# Side-chain substitutions in a minibinder for a PIN-family protein

The binder covers a largely helical surface of a putative PIN-family toxin-antitoxin system toxin component from Egibacter rhizosphaerae. Leucines and valines form a nonpolar patch there, bordered by arginines and a histidine on one side and by glutamates and a glutamine on the other. All structures and effects on binding described here come from computer prediction, not experiment.

Target sequence: MTLRVVIDPNVLLSALIAPGGASDQAVRRIVVHATPIASPELLDRFVQRAREERFRRWFSVAGAEELAGQLAELAEVAEDAAHVPAVGVADPSDDYLVALARRRRADRLLTGDRGIHRALDGADDLRVVSPSDLLGEFPADADSRSEGA

Starting binder, 93 residues: PSEDFRLAVRLYEVYLENREEFEGASPREKRRILEENGIGEEDIEALRRYKARLAEDEDFAEDAAAAAPLPEPAAAANFLQFFFFLSYILKNV

A model of the two together, with the target as the first chain:
Amino acid sequence: MTLRVVIDPNVLLSALIAPGGASDQAVRRIVVHATPIASPELLDRFVQRAREERFRRWFSVAGAEELAGQLAELAEVAEDAAHVPAVGVADPSDDYLVALARRRRADRLLTGDRGIHRALDGADDLRVVSPSDLLGEFPADADSRSEGA
Amino acid sequence: PSEDFRLAVRLYEVYLENREEFEGASPREKRRILEENGIGEEDIEALRRYKARLAEDEDFAEDAAAAAPLPEPAAAANFLQFFFFLSYILKNV
């Protein structure tokens, strides 16, 4: 079964500004070995954040818009949840991510947000992972045993 | 830079040169455009293998940086965007 992963827009931004870093590596593994889950809200949040002037040193707005379009073609795109339960984080604008992940039964929510990690600690229905955690989930044994020829 | 990386860059160049026709095209039409521009089935299969390696190979950013004349933040952003582009195209052809 292929893992299904919701990617926090902030992880996408981190991947863009730090090539070779944990966020970049995690995102590339998801695109190749997993199924990203997205929504109109997720894609819009990414593009809106990418318009901040501080990112111009690393990418153009047009480039970010192209990436969002490409992600939409690669991902399972779902409508945002009609019900957005409070998650107990200080910033309720992140509740939509958890709602998306739960409604779509994502295997992972990939985020570095400590508030989301704390709010979902111990949850049985959704595993929240950092980029470093996700990279640790690719055990060499499984990959090396599969490499026959 | 690797032969596979140079092929992927060529794919990106062909896409940019044919962008308007490509974006309205079916997967079969997209493959035709690629073939007309010298990217055949063997190239596509090589690129699929290359993409599969990149998730397990941490060298992609290093290969791309070695191909760039200057290490700039815009060039770094192009590498991940390029990876997303590669994944997008290979899924749609």

The binder's fifth helix lies across the patch, with Leu80, Phe83 and Phe84 against nonpolar target side chains. Its third and fourth helices meet the target stretch from Gln25 to His33, and its Arg19 forms a salt bridge with target Glu66. Every substitution is made in the binder, on the running best, which is initially the starting design.

## Trial 1: Ser87 to Gly, Tyr88 to Ile, Lys91 to Tyr

Computed binding goes down sharply with Ser87 to Gly, Tyr88 to Ile and Lys91 to Tyr. In the starting binder, Ser87 and Lys91 rest on target Leu74, Lys91 also hydrogen-bonds to its backbone, and Tyr88 lies against target Gln70 and Glu73. The variant cannot be placed reliably. Glycine and isoleucine may weaken the helix and reduce its coverage, but the three effects are inseparable.

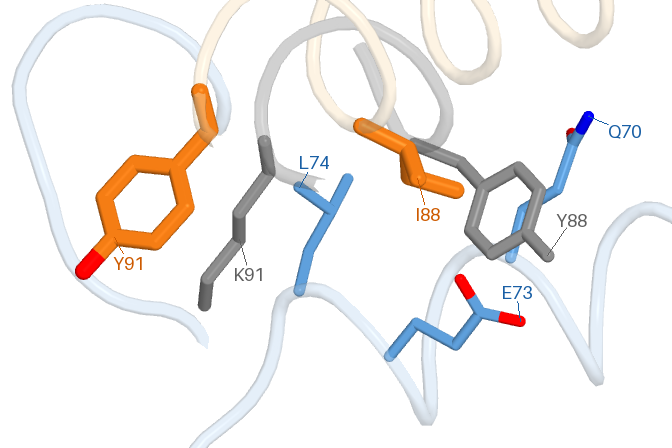
Tyr88 to Ile and Lys91 to Tyr beside target Gln70, Glu73 and Leu74, with old side chains gray, new ones orange and target residues blue. Dashes in these pictures mark polar contacts in a single prediction; the text counts only contacts that most of the models share.

## Trial 2: Glu56 to Asp

Glu56 to Asp raises predicted affinity. The glutamate only grazes target His33, whereas the aspartate hydrogen-bonds to it. Binder Asp57 gains salt bridges with target Arg28 and Arg29 and takes over contact with target Gln25 from binder Glu58. The shorter acid seems to seat this segment better against the basic rim. This variant becomes the running best.

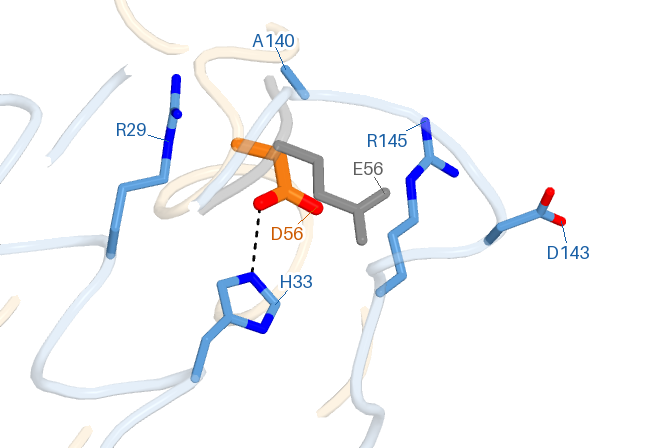
Glu56 to Asp with target Arg29, His33 and Ala140.

## Trial 3: Ala75 to Trp, Phe84 to Tyr

The variant with Ala75 to Trp and Phe84 to Tyr is a much poorer predicted binder. Ala75 sits in a loop with no lasting target contact, while Phe84 nestles among target Val27, Val31, Leu67, Leu71 and Leu74. No dependable arrangement of the complex emerges. A hydroxyl in that oily pocket is a plausible cause, though the tryptophan may contribute.

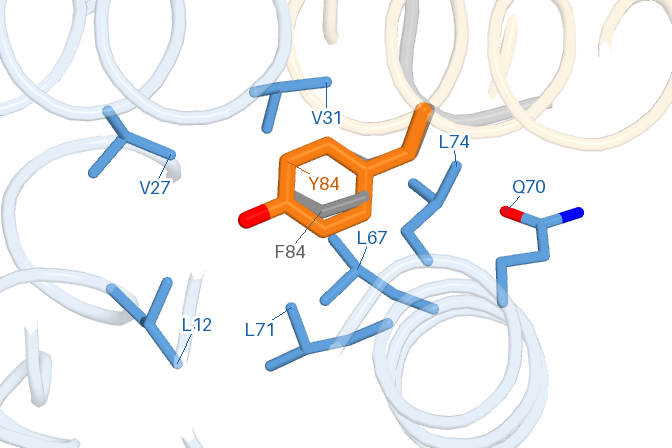
Phe84 to Tyr among target Val27, Val31, Leu67, Leu71 and Leu74.

## Trial 4: Ala55 to Ile, Phe85 to His

Together, Ala55 to Ile and Phe85 to His are predicted to be severely damaging. Ala55, in the third helix, fits against target Arg28 and Val32 and makes a backbone hydrogen bond with target Arg29. Phe85 just brushes target Gln70. The variant's position is uncertain, so crowding at 55 and added polarity at 85 both remain possible explanations.

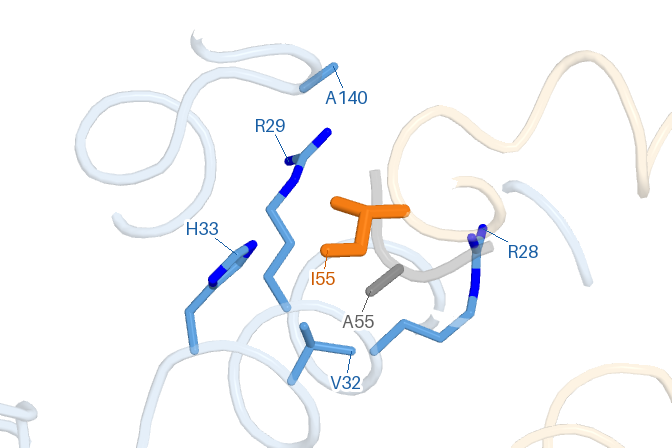
Ala55 to Ile near target Arg28, Arg29 and Val32.

## Trial 5: Phe60 to Trp, Phe83 to Trp

With Phe60 to Trp and Phe83 to Trp, predicted affinity falls steeply. Both new rings still touch target Arg28, but position 83 keeps target Val32 while losing Val31. Binder Lys51 leaves target Val32, and the Ala55 hydrogen bond to target Arg29 disappears. The larger rings may push the third helix out of place, despite new contacts along the fifth.

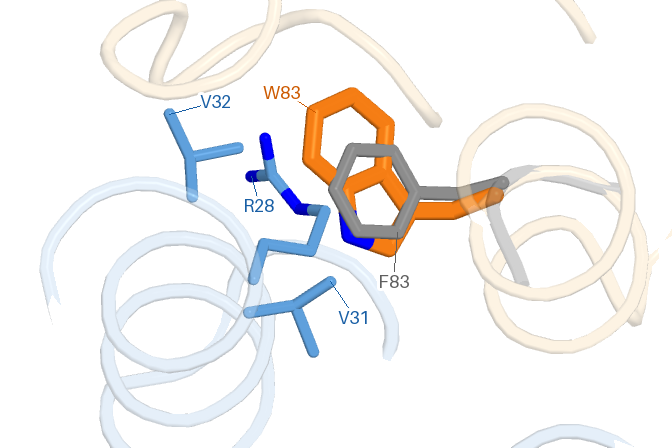
Phe83 to Trp with target Arg28, Val31 and Val32.

## Trial 6: Ala76 to Arg, Leu80 to Arg

Ala76 to Arg with Leu80 to Arg underperforms heavily in silico. Loop residue Ala76 has no regular partner, but Leu80 lies against target Ala15, Leu16 and Arg28. The model finds no convincing way to dock the variant. Putting a positive charge on a nonpolar spot beside a target arginine is probably costly, although neither edit is tested alone.

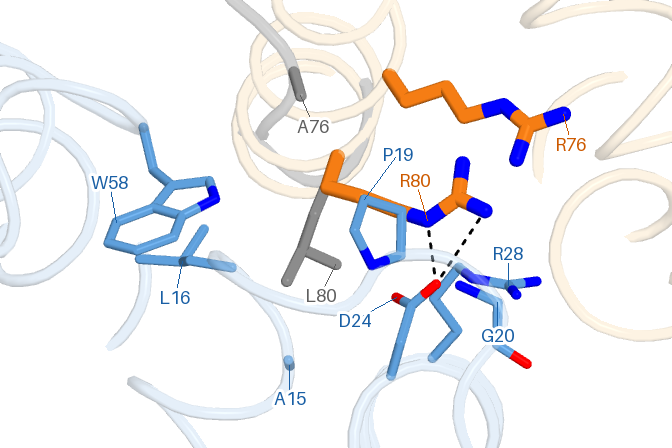
Leu80 to Arg and Ala76 to Arg near target Ala15, Leu16 and Arg28.

## Trial 7: Ala52 to Ser, Ala55 to Ile, Glu58 to Ser

Ala52 to Ser, Ala55 to Ile and Glu58 to Ser send computed binding far down. Ser52 gives up a faint contact with target Val32, and position 58 stays clear of the target. Ile55 touches target Arg29 and Val32 and adds a backbone hydrogen bond to Arg28. However, binder Lys51, Asp56 and Asp57 lose target Val32, His33 and Gln25, respectively. The branched side chain may gain its contacts at its neighbours' expense.

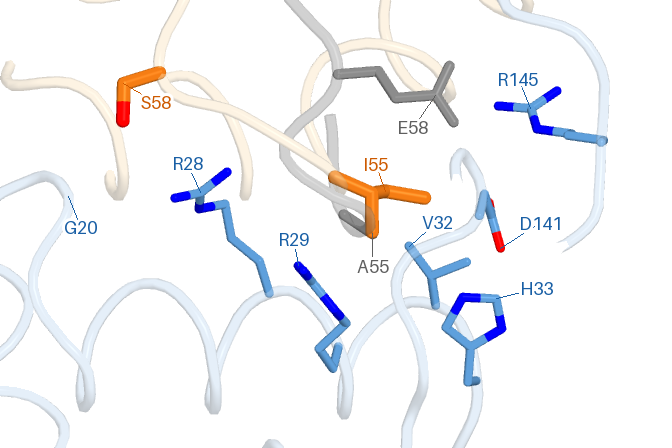
Ala55 to Ile and Glu58 to Ser with target Arg28, Arg29, Val32 and His33.

## Trial 8: Phe83 to Tyr

Phe83 to Tyr alone makes a far poorer predicted binder. The tyrosine keeps target Arg28 and Val31 and adds a hydrogen bond to the Arg28 backbone, but it loses target Val32. The new bond apparently cannot repay the lost packing and the cost of removing a hydroxyl from water.

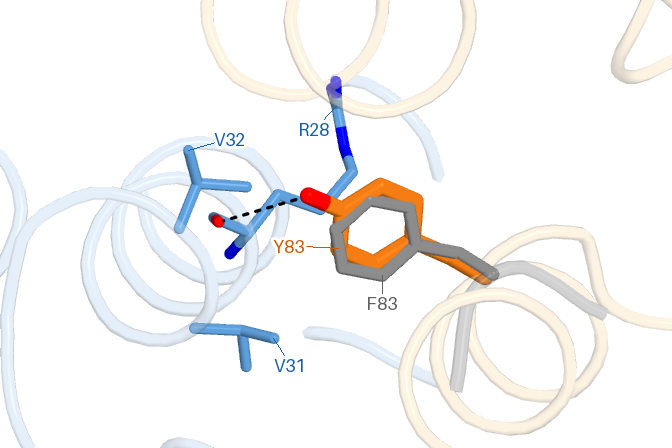
Phe83 to Tyr beside target Arg28, Val31 and Val32.

## Trial 9: Phe84 to Tyr

Predicted affinity falls drastically with Phe84 to Tyr, and the binder's placement becomes unreliable. The target valines and leucines around Phe84 offer no side-chain partner for a hydroxyl, and perhaps no room. This substitution is therefore enough to account for trial 3, leaving the effect of Trp75 unknown.

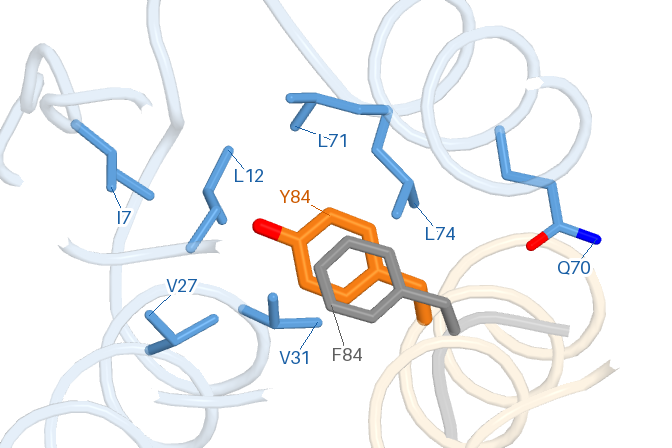
Phe84 to Tyr with target Leu12, Val27, Val31, Leu71 and Leu74.

## Trial 10: Ala55 to Ile, Glu58 to Gln, Phe60 to Met

The combination of Ala55 to Ile, Glu58 to Gln and Phe60 to Met underperforms by a wide margin in silico. Met60 retains target Arg28, and Gln58 finds no steady partner. Ile55 shifts from target Arg28 toward Arg29 and His33, keeping Val32 but losing the backbone hydrogen bond. Binder Lys51 and Asp56 again lose their partners, and Asp57 loses its salt bridge to target Arg29. The repetition suggests crowding by isoleucine, without isolating it.

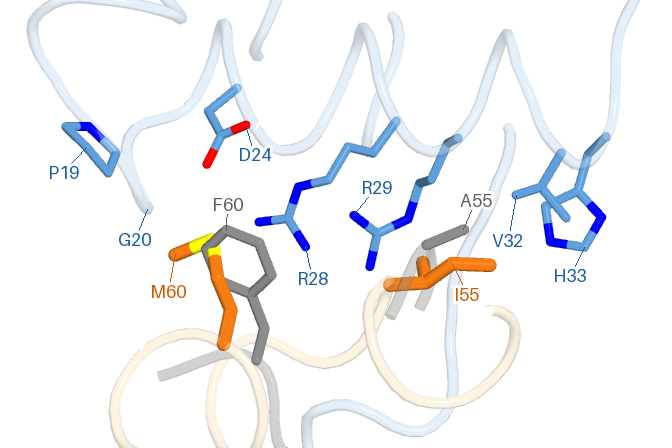
Ala55 to Ile and Phe60 to Met near target Arg28, Arg29, Val32 and His33.

## Trial 11: Ala55 to Arg, Phe60 to Tyr, Ala76 to Arg

Ala55 to Arg, Phe60 to Tyr and Ala76 to Arg are predicted to be highly damaging as a set. Tyr60 stays on target Arg28, and Arg76 makes no persistent contact. Arg55 keeps target Val32, but its backbone hydrogen bond moves from target Arg29 to Arg28. Binder Asp56 loses target His33 and approaches the like-charged target Asp141, while binder Lys51 and Leu80 also shed contacts. A long cation seems ill suited to this tight, basic site.

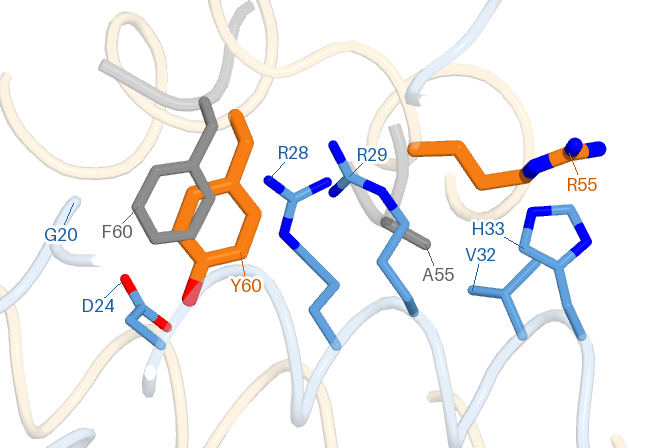
Ala55 to Arg and Phe60 to Tyr with target Arg28, Arg29, Val32 and His33.

## Trial 12: Lys51 to Leu, Gln81 to Glu

Computed binding goes up with Lys51 to Leu and Gln81 to Glu. Leu51 keeps the contact with target Val32, offering a nonpolar partner and removing a positive charge near the basic rim. Glu81 rests on target Gly63, without the glutamine's hydrogen bond to that backbone or its contact with target Leu16. Binder Asn78 gains a hydrogen bond to the backbone of target Trp58. Either edit may be responsible, and both join the running best.

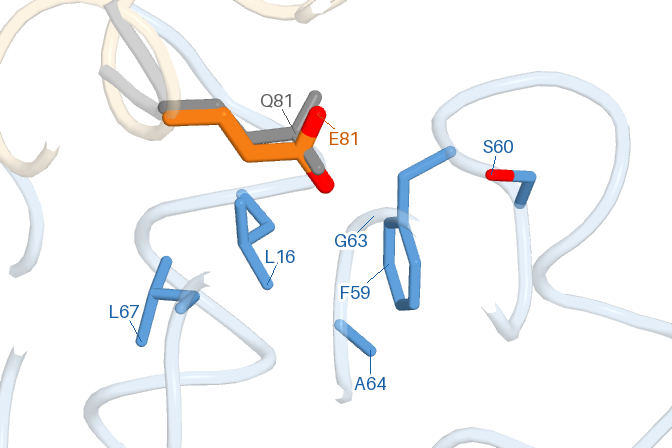
Gln81 to Glu near target Leu16, Gly63 and Leu67.

## Trial 13: Phe60 to Tyr

Phe60 to Tyr is predicted to be tolerated, with essentially no change. This fourth-helix position loses its contact with target Arg28, which suggests that the contact contributes little. It also hints that the arginines mattered more in trial 11, though the background differs. The running best keeps Phe60.

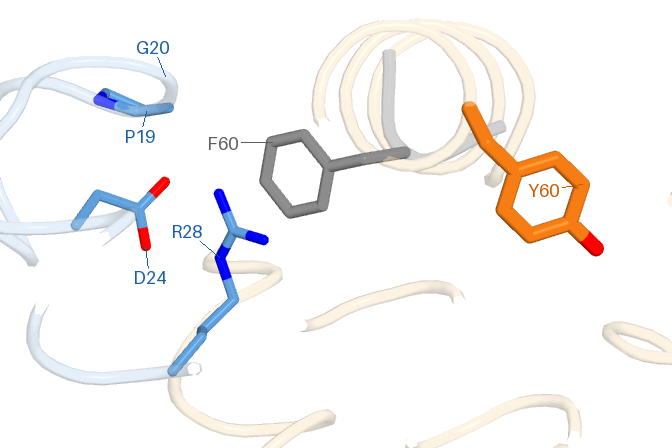
Phe60 to Tyr beside target Asp24 and Arg28.

## Trial 14: Arg19 to Ser, Phe83 to Glu

Arg19 to Ser with Phe83 to Glu yields a much poorer predicted binder, with no trustworthy bound arrangement. Serine cannot maintain the first helix's salt bridge to target Glu66, and glutamate puts a charge where a ring covered target Val31 and Val32. Trial 8 makes position 83 a likely contributor, but the salt bridge may matter too.

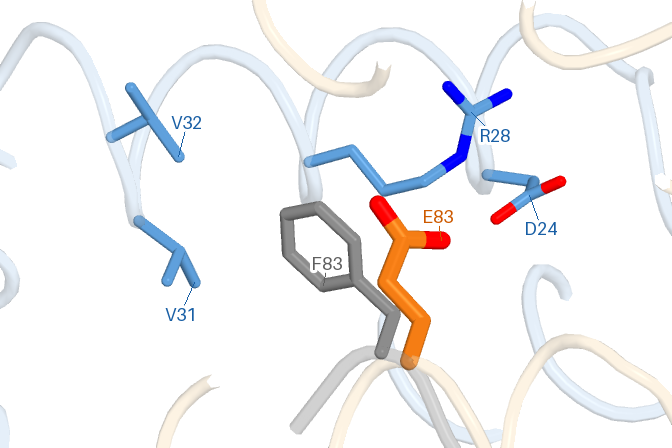
Phe83 to Glu, overlaid on the earlier design's pose, with target Arg28, Val31 and Val32.

## Trial 15: Lys91 to Thr

Lys91 to Thr lowers predicted affinity greatly and leaves the docking unresolved. The lysine lies along target Leu74, near the end of the binder's fifth helix. Threonine is shorter, branched and uncharged, so it may lack the reach, the helix preference or the attraction to nearby target Glu73.

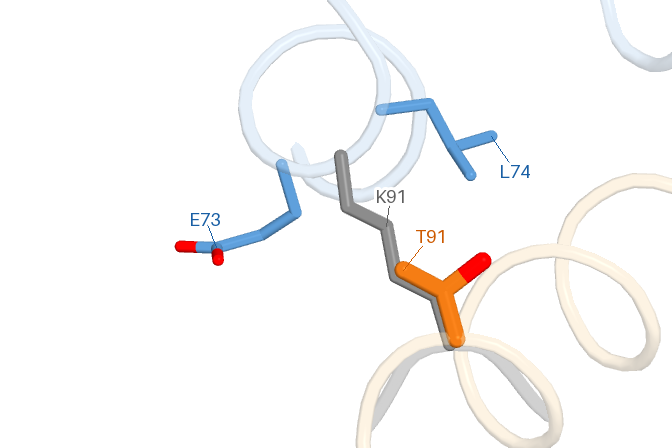
Lys91 to Thr, superimposed on the earlier design's pose, beside target Glu73 and Leu74.

## Trial 16: Ala52 to Val, Glu58 to Pro, Asp59 to Ala

The variant with Ala52 to Val, Glu58 to Pro and Asp59 to Ala outperforms the running best in silico. Val52 still only skims target Val32 and His33, and position 59 remains out of contact. Pro58 now touches target Gln25 and may stiffen the start of the fourth helix. Binder Ala55 and Asp56 gain packing against target Arg28 and His33, respectively, while binder Leu54 loses its hydrogen bond to target Arg28, and Asp57 loses target Arg28 and Gln25. All three edits carry forward, their separate contributions unknown.

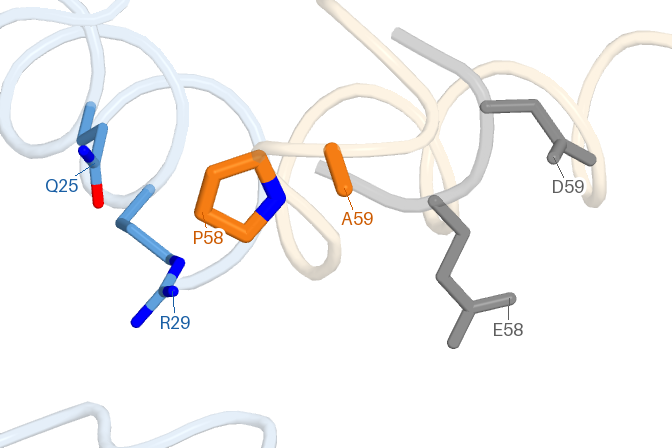
Glu58 to Pro and Asp59 to Ala with target Gln25 and Arg29, the old binder overlaid on the new pose.

## Trial 17: Glu21 to Arg, Asn78 to Ser, Phe85 to Met

Computed binding goes down with Glu21 to Arg, Asn78 to Ser and Phe85 to Met. Position 21 has no stable target contact either way. Loop residue Asn78 hydrogen-bonds to the backbones of target Leu16 and Trp58, whereas the shorter serine merely grazes Leu16. Met85 settles against target Gln70, and other contacts form, but these apparently do not compensate.

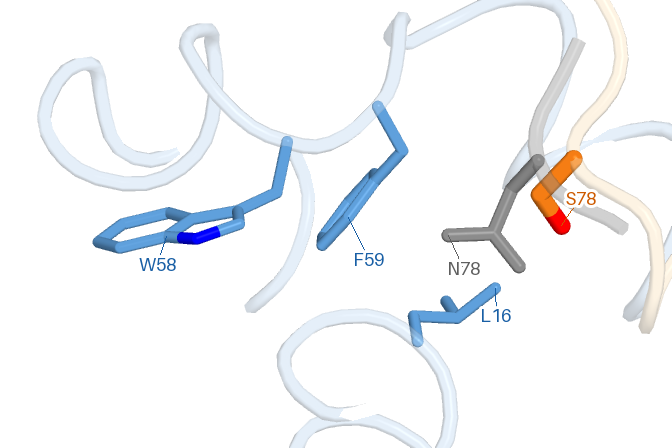
Asn78 to Ser near target Leu16, Trp58 and Phe59.

## Trial 18: Pro69 to Ala, Phe85 to Met

Pro69 to Ala with Phe85 to Met is a poorer predicted binder. Loop position 69 stays off the target, and Met85, like the phenylalanine, only brushes target Gln70. Binder Glu81 loses target Leu16 and Gly63, while binder Leu54 and Phe84 gain contacts. These shifts give no clear explanation. Met85 is shared with trial 17, so it could contribute to both declines.

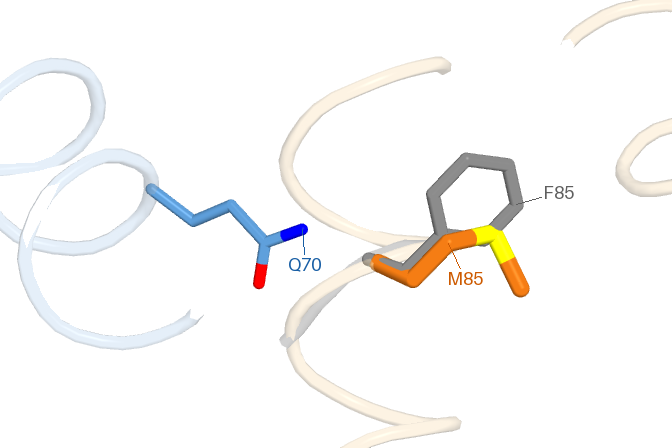
Phe85 to Met beside target Gln70.

## The final design

The overall best comes from trial 16 and carries Lys51 to Leu, Ala52 to Val, Glu56 to Asp, Glu58 to Pro, Asp59 to Ala and Gln81 to Glu. It is a far better predicted binder than the start, with a confidently modelled interface.

Final sequence: PSEDFRLAVRLYEVYLENREEFEGASPREKRRILEENGIGEEDIEALRRYLVRLADDPAFAEDAAAAAPLPEPAAAANFLEFFFFLSYILKNV

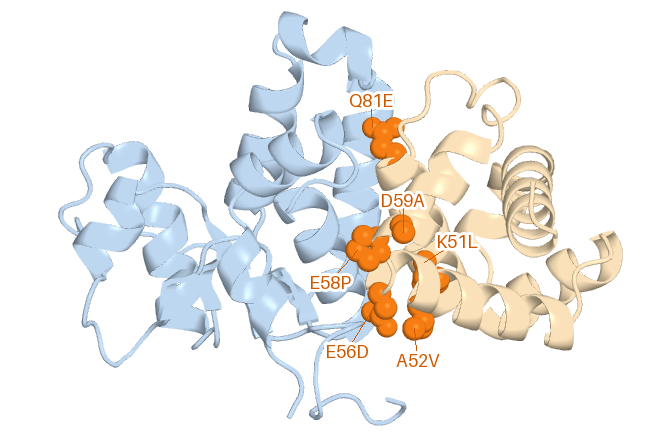
The final complex, with the target pale blue, the binder pale orange and side chains that differ from the start as orange spheres.

## What this target wants from a binder

The predictions favor a nonpolar core on the binder's fifth helix: Phe84 in the valine and leucine pocket, Phe83 across target Val31 and Val32, and Leu80 against target Ala15 and Leu16. They also favor a long lysine at 91 beside target Leu74. Binder Ser87, Tyr88, Asn78 and Arg19 hold the edges, though none is tested alone.

Along the basic rim, the predictions favor a short acid at binder position 56, reaching target Arg29 and His33, and apparently a small residue at 55. Binder Leu51, Pro58 and Glu81 belong to favorable combinations, and position 60 accepts phenylalanine or tyrosine.

The clearest things to avoid are tyrosine at binder positions 83 or 84 and threonine at 91. Combined substitutions also argue against charge at 80 or 83 and bulk at 55. An added contact or hydrogen bond is no guarantee of better computed binding when it displaces existing packing.